# Side-chain replacements in a minibinder against pathogenesis-related protein 1

The target is pathogenesis-related protein 1 from Mesangiospermae.

Target sequence: MKIFNSSQNLFLAITFFLVLIVHLKAQDSPQDFLAVHNRARAEVGVGPLRWDEKVAAYARNYANQRKGDCAMKHSSGSYGENIAWSSGSMTGVAAVDMWVDEQFDYDYDSNTCAWDKQCGHYTQVVWRNSERLGCAKVRCNNGQTFITCNYDPPGNWVGEWPY

Starting binder sequence: MKKKRIPDSSIDGFVFYDENGDPKYIAKVTPDPFEDNEFTVKIYEVINGELKKVQDEVVRVTGERVDLPPGVLSEEEKKELEEAIKEILKEL

All structures and outcomes are computed rather than measured, so each statement about binding is a prediction drawn from a modelled interface.

Round 1. With Lys4Ile, Gly13Glu and Val15Ser made together in the starting binder, predicted binding drops sharply. Originally, binder Gly13 and Val15 in the first strand use their backbones to hydrogen-bond to the target's Trp85–Ser87 stretch, while loop residue Lys4 pairs with the backbone of target Val158. The variant cannot be placed reliably on the target. A glutamate may crowd the strand pairing where glycine fits, but the three effects are not separated. The starting design remains the baseline.

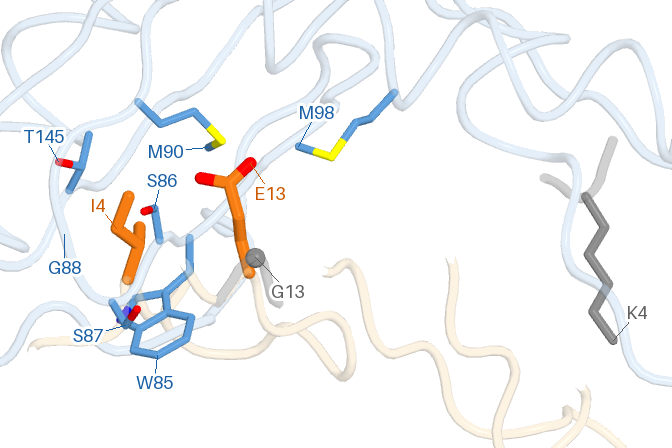
Gly13Glu and Lys4Ile are overlaid on the starting pose near target Trp85, Ser86, Ser87 and Met90, with old side chains in gray, new ones in orange and target residues in blue. Each close-up shows one of several predicted models, with close polar atoms joined by dashes; a bond that most other predictions lack is treated as absent in the text.

Round 2. Thr40Asn is predicted to be an affinity-neutral replacement. This third-strand binder position loses its hydrogen bond to the backbone of target Asp116 but still rests against target Lys117. The bond appears dispensable, and the baseline is unchanged.

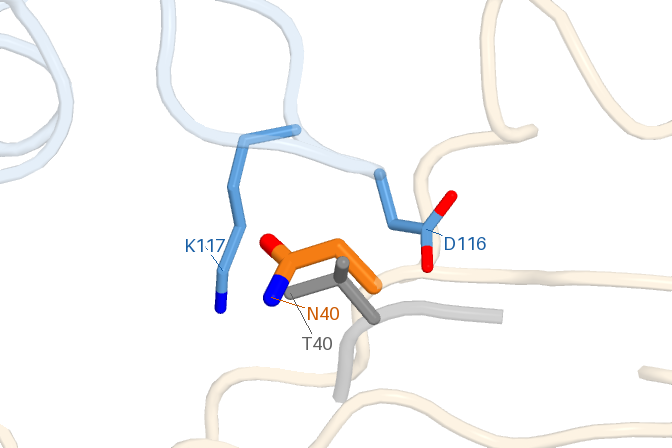
Thr40Asn is shown with target Asp116 and Lys117.

Round 3. Lys28Met leaves the binder's modelled hold on the target far looser than the baseline's. From the second strand, binder Lys28 forms a salt bridge with target Glu102, lies against target Met98 and hydrogen-bonds to its backbone. Methionine has a similar length but neither the charge nor the hydrogen-bond donor, which probably explains why no dependable complex emerges. Lys28 stays.

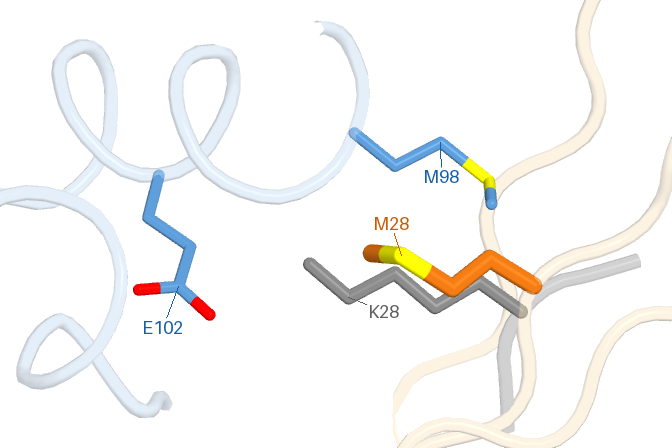
Lys28Met is shown with target Met98 and Glu102.

Round 4. The Asp32Ser variant performs better than the baseline in the prediction. Asp32, in a binder loop, holds a negative charge close to target Asp116, whereas serine hydrogen-bonds to that residue and neighbouring binder Pro33 also comes into contact with it. Exchanging repulsion for a polar bond seems to outweigh the hydrogen bonds lost at binder Arg5 and Ser9. Asp32Ser is carried forward.

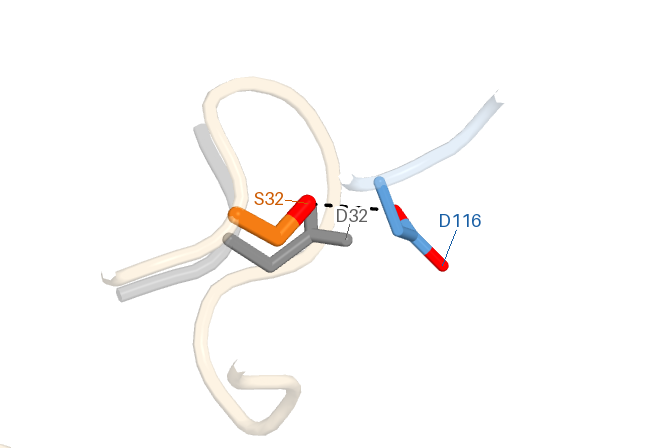
Asp32Ser is shown with target Asp116.

Round 5. The Lys42Leu variant is expected to bind much less strongly than the baseline. Lys42, on the binder's third strand, forms salt bridges with Asp101 and Asp105 on a target helix. The variant has no well-defined binding arrangement, plausibly because leucine offers only hydrocarbon to this acidic patch. The replacement is dropped.

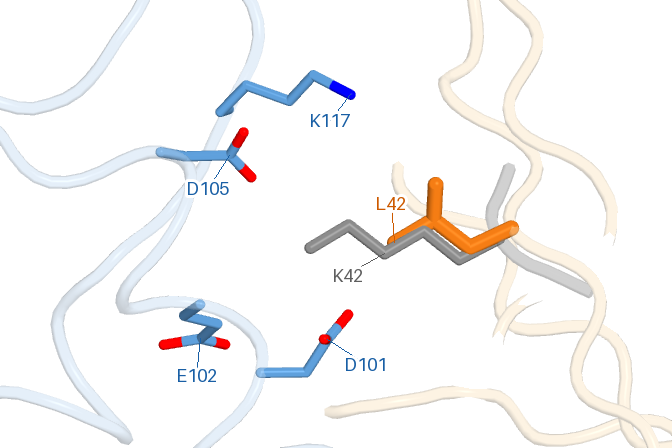
Lys42Leu is shown with target Asp101, Glu102, Asp105 and Lys117.

Round 6. When Ile11Phe is made in the binder's first strand, predicted binding rises sharply. In the baseline, isoleucine touches target Trp99 and His121 and pairs with the backbone of target Trp85. Phenylalanine keeps these contacts, also reaches target Ala84, Met90 and Met98, and extends the backbone pairing to target Ile83. Binder Arg5, Ser9 and Ser10 gain hydrogen bonds, although binder Gly13 loses its bond to target Ser86. The larger ring likely fills this mostly hydrophobic pocket more completely and steadies the strand. Ile11Phe joins the baseline.

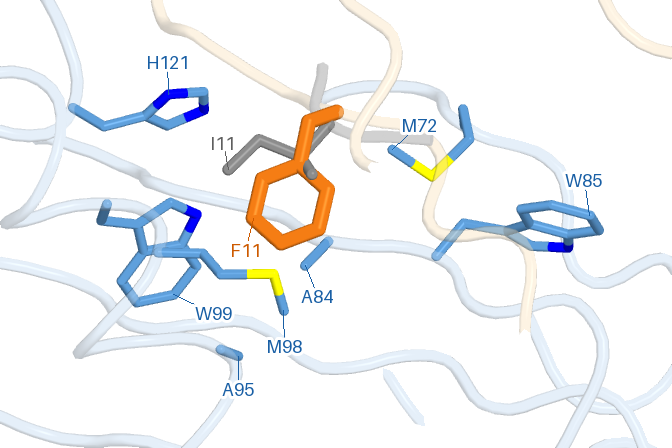
Ile11Phe is shown among target Ala84, Trp85, Met98, Trp99 and His121.

Round 7. Ser9Gln is computed to be an affinity-enhancing replacement. At the start of the binder's first strand, both residues use their backbone to bond to target His74, Ile83 and His121. Glutamine additionally lies against target Gln118 and Gly120 and hydrogen-bonds to the backbone of target Gly120 and His121. Its longer reach may account for the gain, despite lost packing at binder Ile6 and Thr30. Ser9Gln is kept.

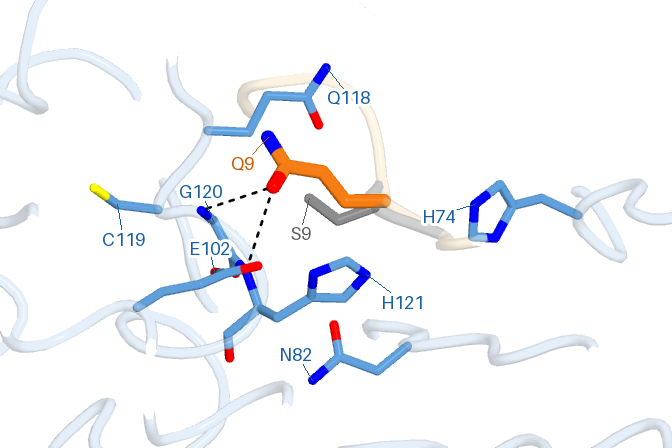
Ser9Gln is shown with target His74, Gln118, Gly120 and His121.

Round 8. Gly13Tyr, Pro33Lys and Glu38Asp together leave the predicted hold on the target far looser. In the baseline, binder Gly13 pairs with target Trp85 and Ser87, binder Pro33 touches target Asp116 and Gln118, and binder Glu38 sits near the like charge of that same aspartate. Modelling yields no trustworthy placement for the variant. As in round 1, a large side chain at position 13 is a plausible cause, but neither round isolates it. The baseline stands.

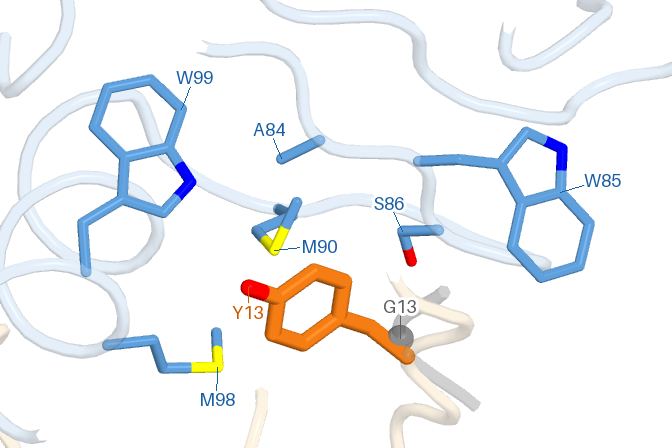
Gly13Tyr is shown near target Trp85, Ser86, Met90 and Met98.

Round 9. The variant combining Asp8Ala, Gln9Asn and Gly13Ala is predicted to perform far worse than the baseline. Binder Ala8 gives up the loop's contacts with target Glu81 and touches target Gly120. The shorter binder Asn9 hydrogen-bonds to target Gln118 but loses the bonds to target His74, Ile83 and Gly120, and binder Phe11 also loses its pairing with target Ile83. Binder Ala13 keeps its backbone bonds and touches target Ser86. The pattern suggests that the start of the strand loosens, though no single replacement can be blamed. None is retained.

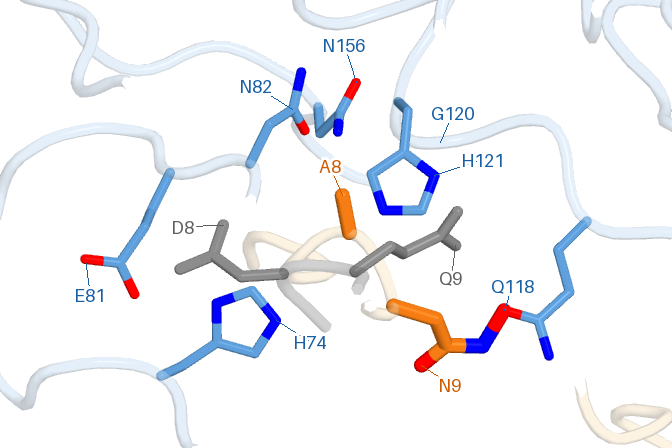
Gln9Asn and Asp8Ala are shown with target His74, Glu81, Gln118, Gly120 and His121.

Round 10. The variant carrying Asp12Tyr, Glu38Val and Thr40Asn binds more strongly than the baseline in the model. Binder Tyr12 meets target Met72 and Trp85, as aspartate does, but offers an aromatic ring to these nonpolar neighbours. On the binder's third strand, Val38 rests against target Asp116 without the former like charge, while Asn40 again loses the hydrogen bond to that residue's backbone. Elsewhere, binder Ile26 and Val58 gain packing, and binder Lys42 loses its salt bridge to target Asp101. Since Thr40Asn alone is neutral in round 2, the benefit probably comes from one or both of the others. All three enter the baseline.

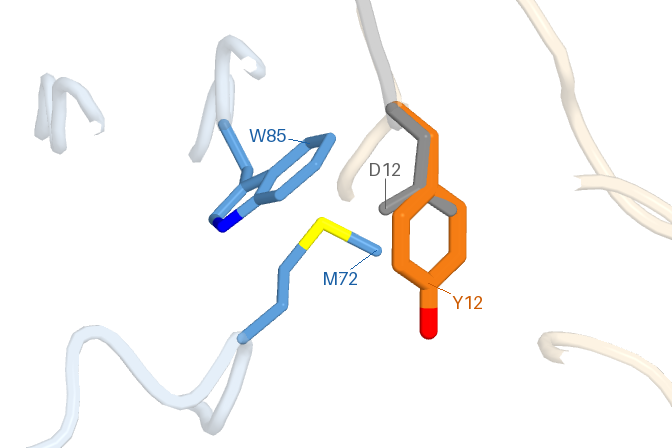
Asp12Tyr is shown with target Met72 and Trp85.

Round 11. With Lys4Ile made on its own, predicted binding stays about level. The binder loop keeps its backbone pairing with target Val158, and isoleucine adds packing there to no evident benefit. This makes Lys4Ile an unlikely cause of the loss in round 1, although the background differs. The baseline keeps Lys4.

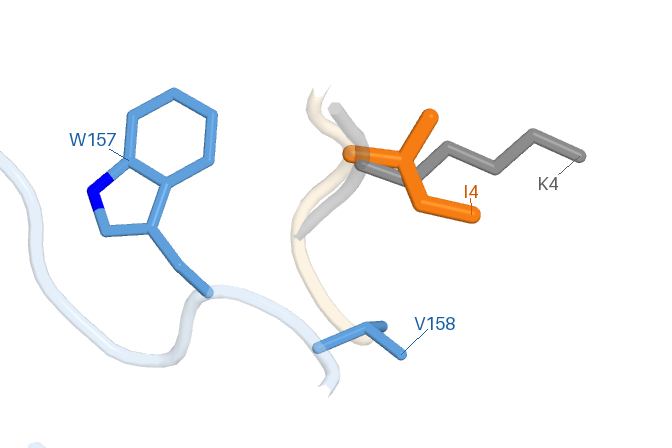
Lys4Ile is shown with target Trp157 and Val158.

Round 12. Ile6Thr is modelled as an affinity-neutral change. In the same binder loop, threonine trades packing against target Asn156 for a hydrogen bond to its backbone. The pairing between the two main chains persists and may matter more than the side chain. Ile6 is retained.

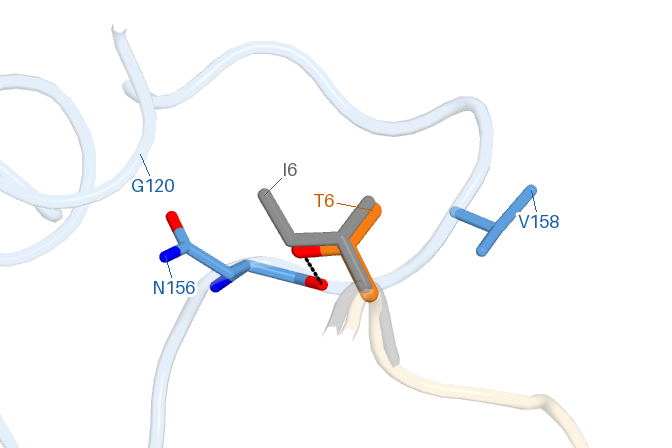
Ile6Thr is shown with target Gly120, Asn156 and Val158.

Round 13. Gly49Ala leaves the computed hold on the target essentially as it was. With either residue, this binder loop only grazes target Gln27, so an added methyl group presumably has little to act on. The baseline does not change.

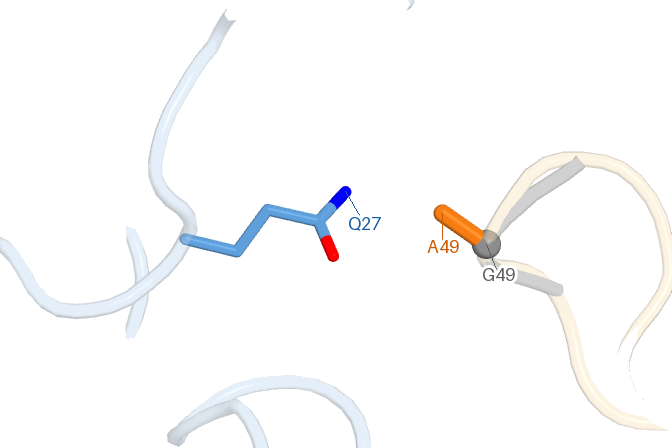
Gly49Ala is shown with target Gln27.

Round 14. The Asn40Asp variant is predicted to perform on par with the baseline. Binder Asp40 forms a salt bridge with target Lys117 but also lies near the negative charge of target Asp105. Attraction and repulsion may roughly cancel, and new contacts from binder Gln9 and Pro33 to target Gln118 bring no clear advantage. Asn40 stays.

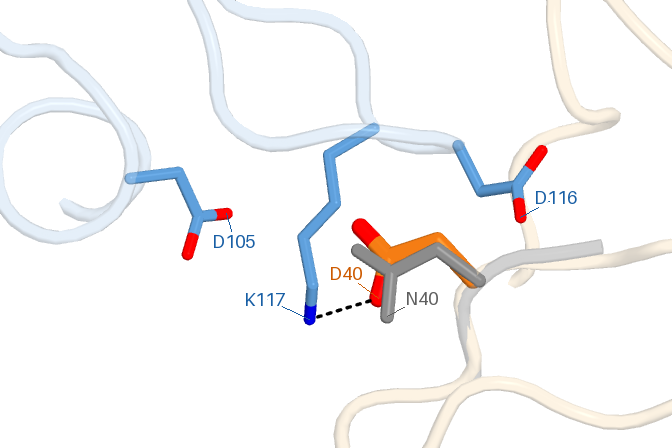
Asn40Asp is shown with target Asp105, Asp116 and Lys117.

Round 15. The Tyr44Trp variant is expected to bind about as strongly as the baseline. Either ring on the binder's third strand lies against target Met98 and Asp101, but tryptophan loses the hydrogen bond to the aspartate. Among several shifts elsewhere, binder Lys42 regains its salt bridge to that residue, which may compensate. The replacement is not carried forward.

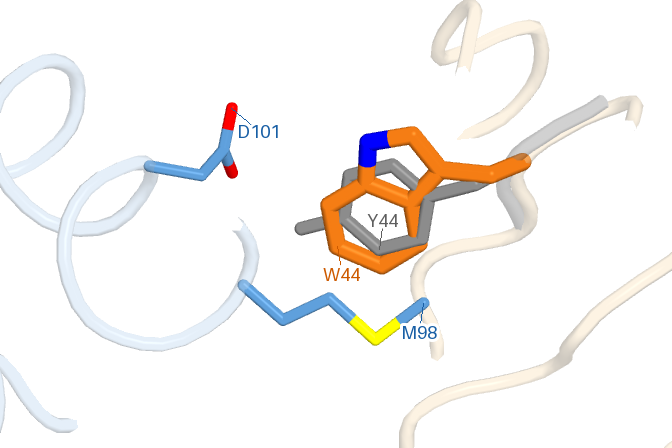
Tyr44Trp is shown with target Met98 and Asp101.

Round 16. When Phe34Lys is made, modelled binding holds steady. Both side chains reach from a binder loop to target Trp115, and binder Pro33 gains a contact with target Lys117. The aliphatic part of lysine apparently substitutes adequately for the ring. The baseline keeps Phe34.

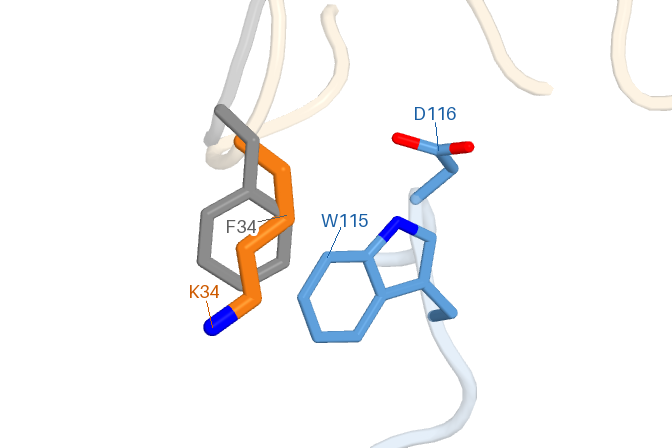
Phe34Lys is shown with target Trp115 and Asp116.

Round 17. Lys3Arg, Asp8Lys and Asn40Asp are together predicted to be affinity-neutral. Binder Arg3 preserves the contact with target Trp157 and the salt bridge to target Glu160. Binder Lys8 removes the like charge beside target Glu81 and hydrogen-bonds to the backbone of target Ser75 and Gly77 instead of that of Glu81. Binder Asp40 meets the same mixed charges as in round 14. The contacts do not reveal whether each replacement is neutral or their effects offset, and none is adopted.

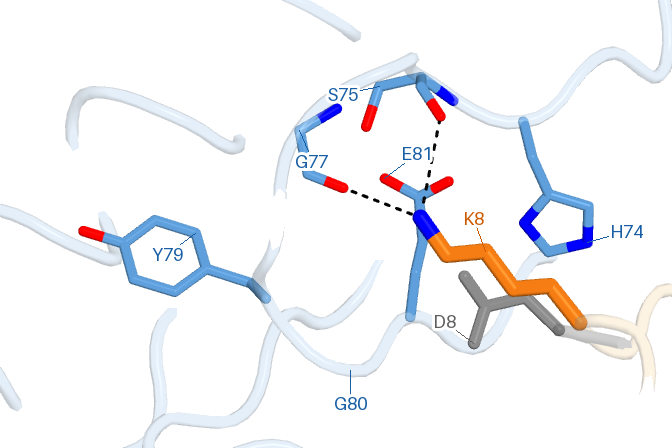
Asp8Lys is shown with target His74, Ser75, Gly77 and Glu81.

The best design overall is the baseline set in round 10. It carries Ser9Gln, Ile11Phe, Asp12Tyr, Asp32Ser, Glu38Val and Thr40Asn, and its predicted binding is far better than that of the start.

Final binder sequence: MKKKRIPDQSFYGFVFYDENGDPKYIAKVTPSPFEDNVFNVKIYEVINGELKKVQDEVVRVTGERVDLPPGVLSEEEKKELEEAIKEILKEL

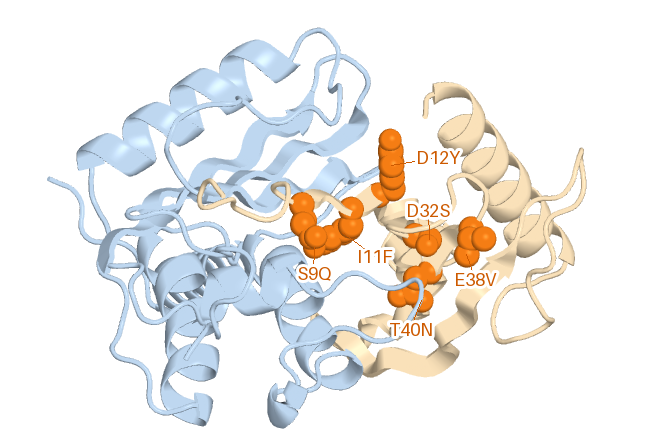
The final complex is shown with the target in pale blue, the binder in pale orange and the side chains that differ from the start as orange spheres.

The predictions favor a binder whose first strand pairs with the target backbone from Ile83 to Ser87. On that strand they prefer phenylalanine to isoleucine at position 11, in the pocket by target Met98 and Trp99, and a long polar glutamine at position 9, near target Gly120 and His121. An aromatic residue at binder position 12 appears suitable, though it is tested only in combination. Glycine is the safest choice at position 13, since every variant replacing it fares far worse, always alongside other changes.

The predictions also favor lysines at binder positions 28 and 42, facing the acidic target helix that bears Asp101, Glu102 and Asp105. Near target Asp116 they favor uncharged binder residues: serine at position 32 and possibly valine at 38. Binder positions 4, 6, 34, 40, 44 and 49 tolerate the single replacements tried. The features to avoid, according to the models, are a nonpolar side chain in place of either key lysine, a negative charge at binder position 32 and, probably, changes that crowd or loosen the paired strand.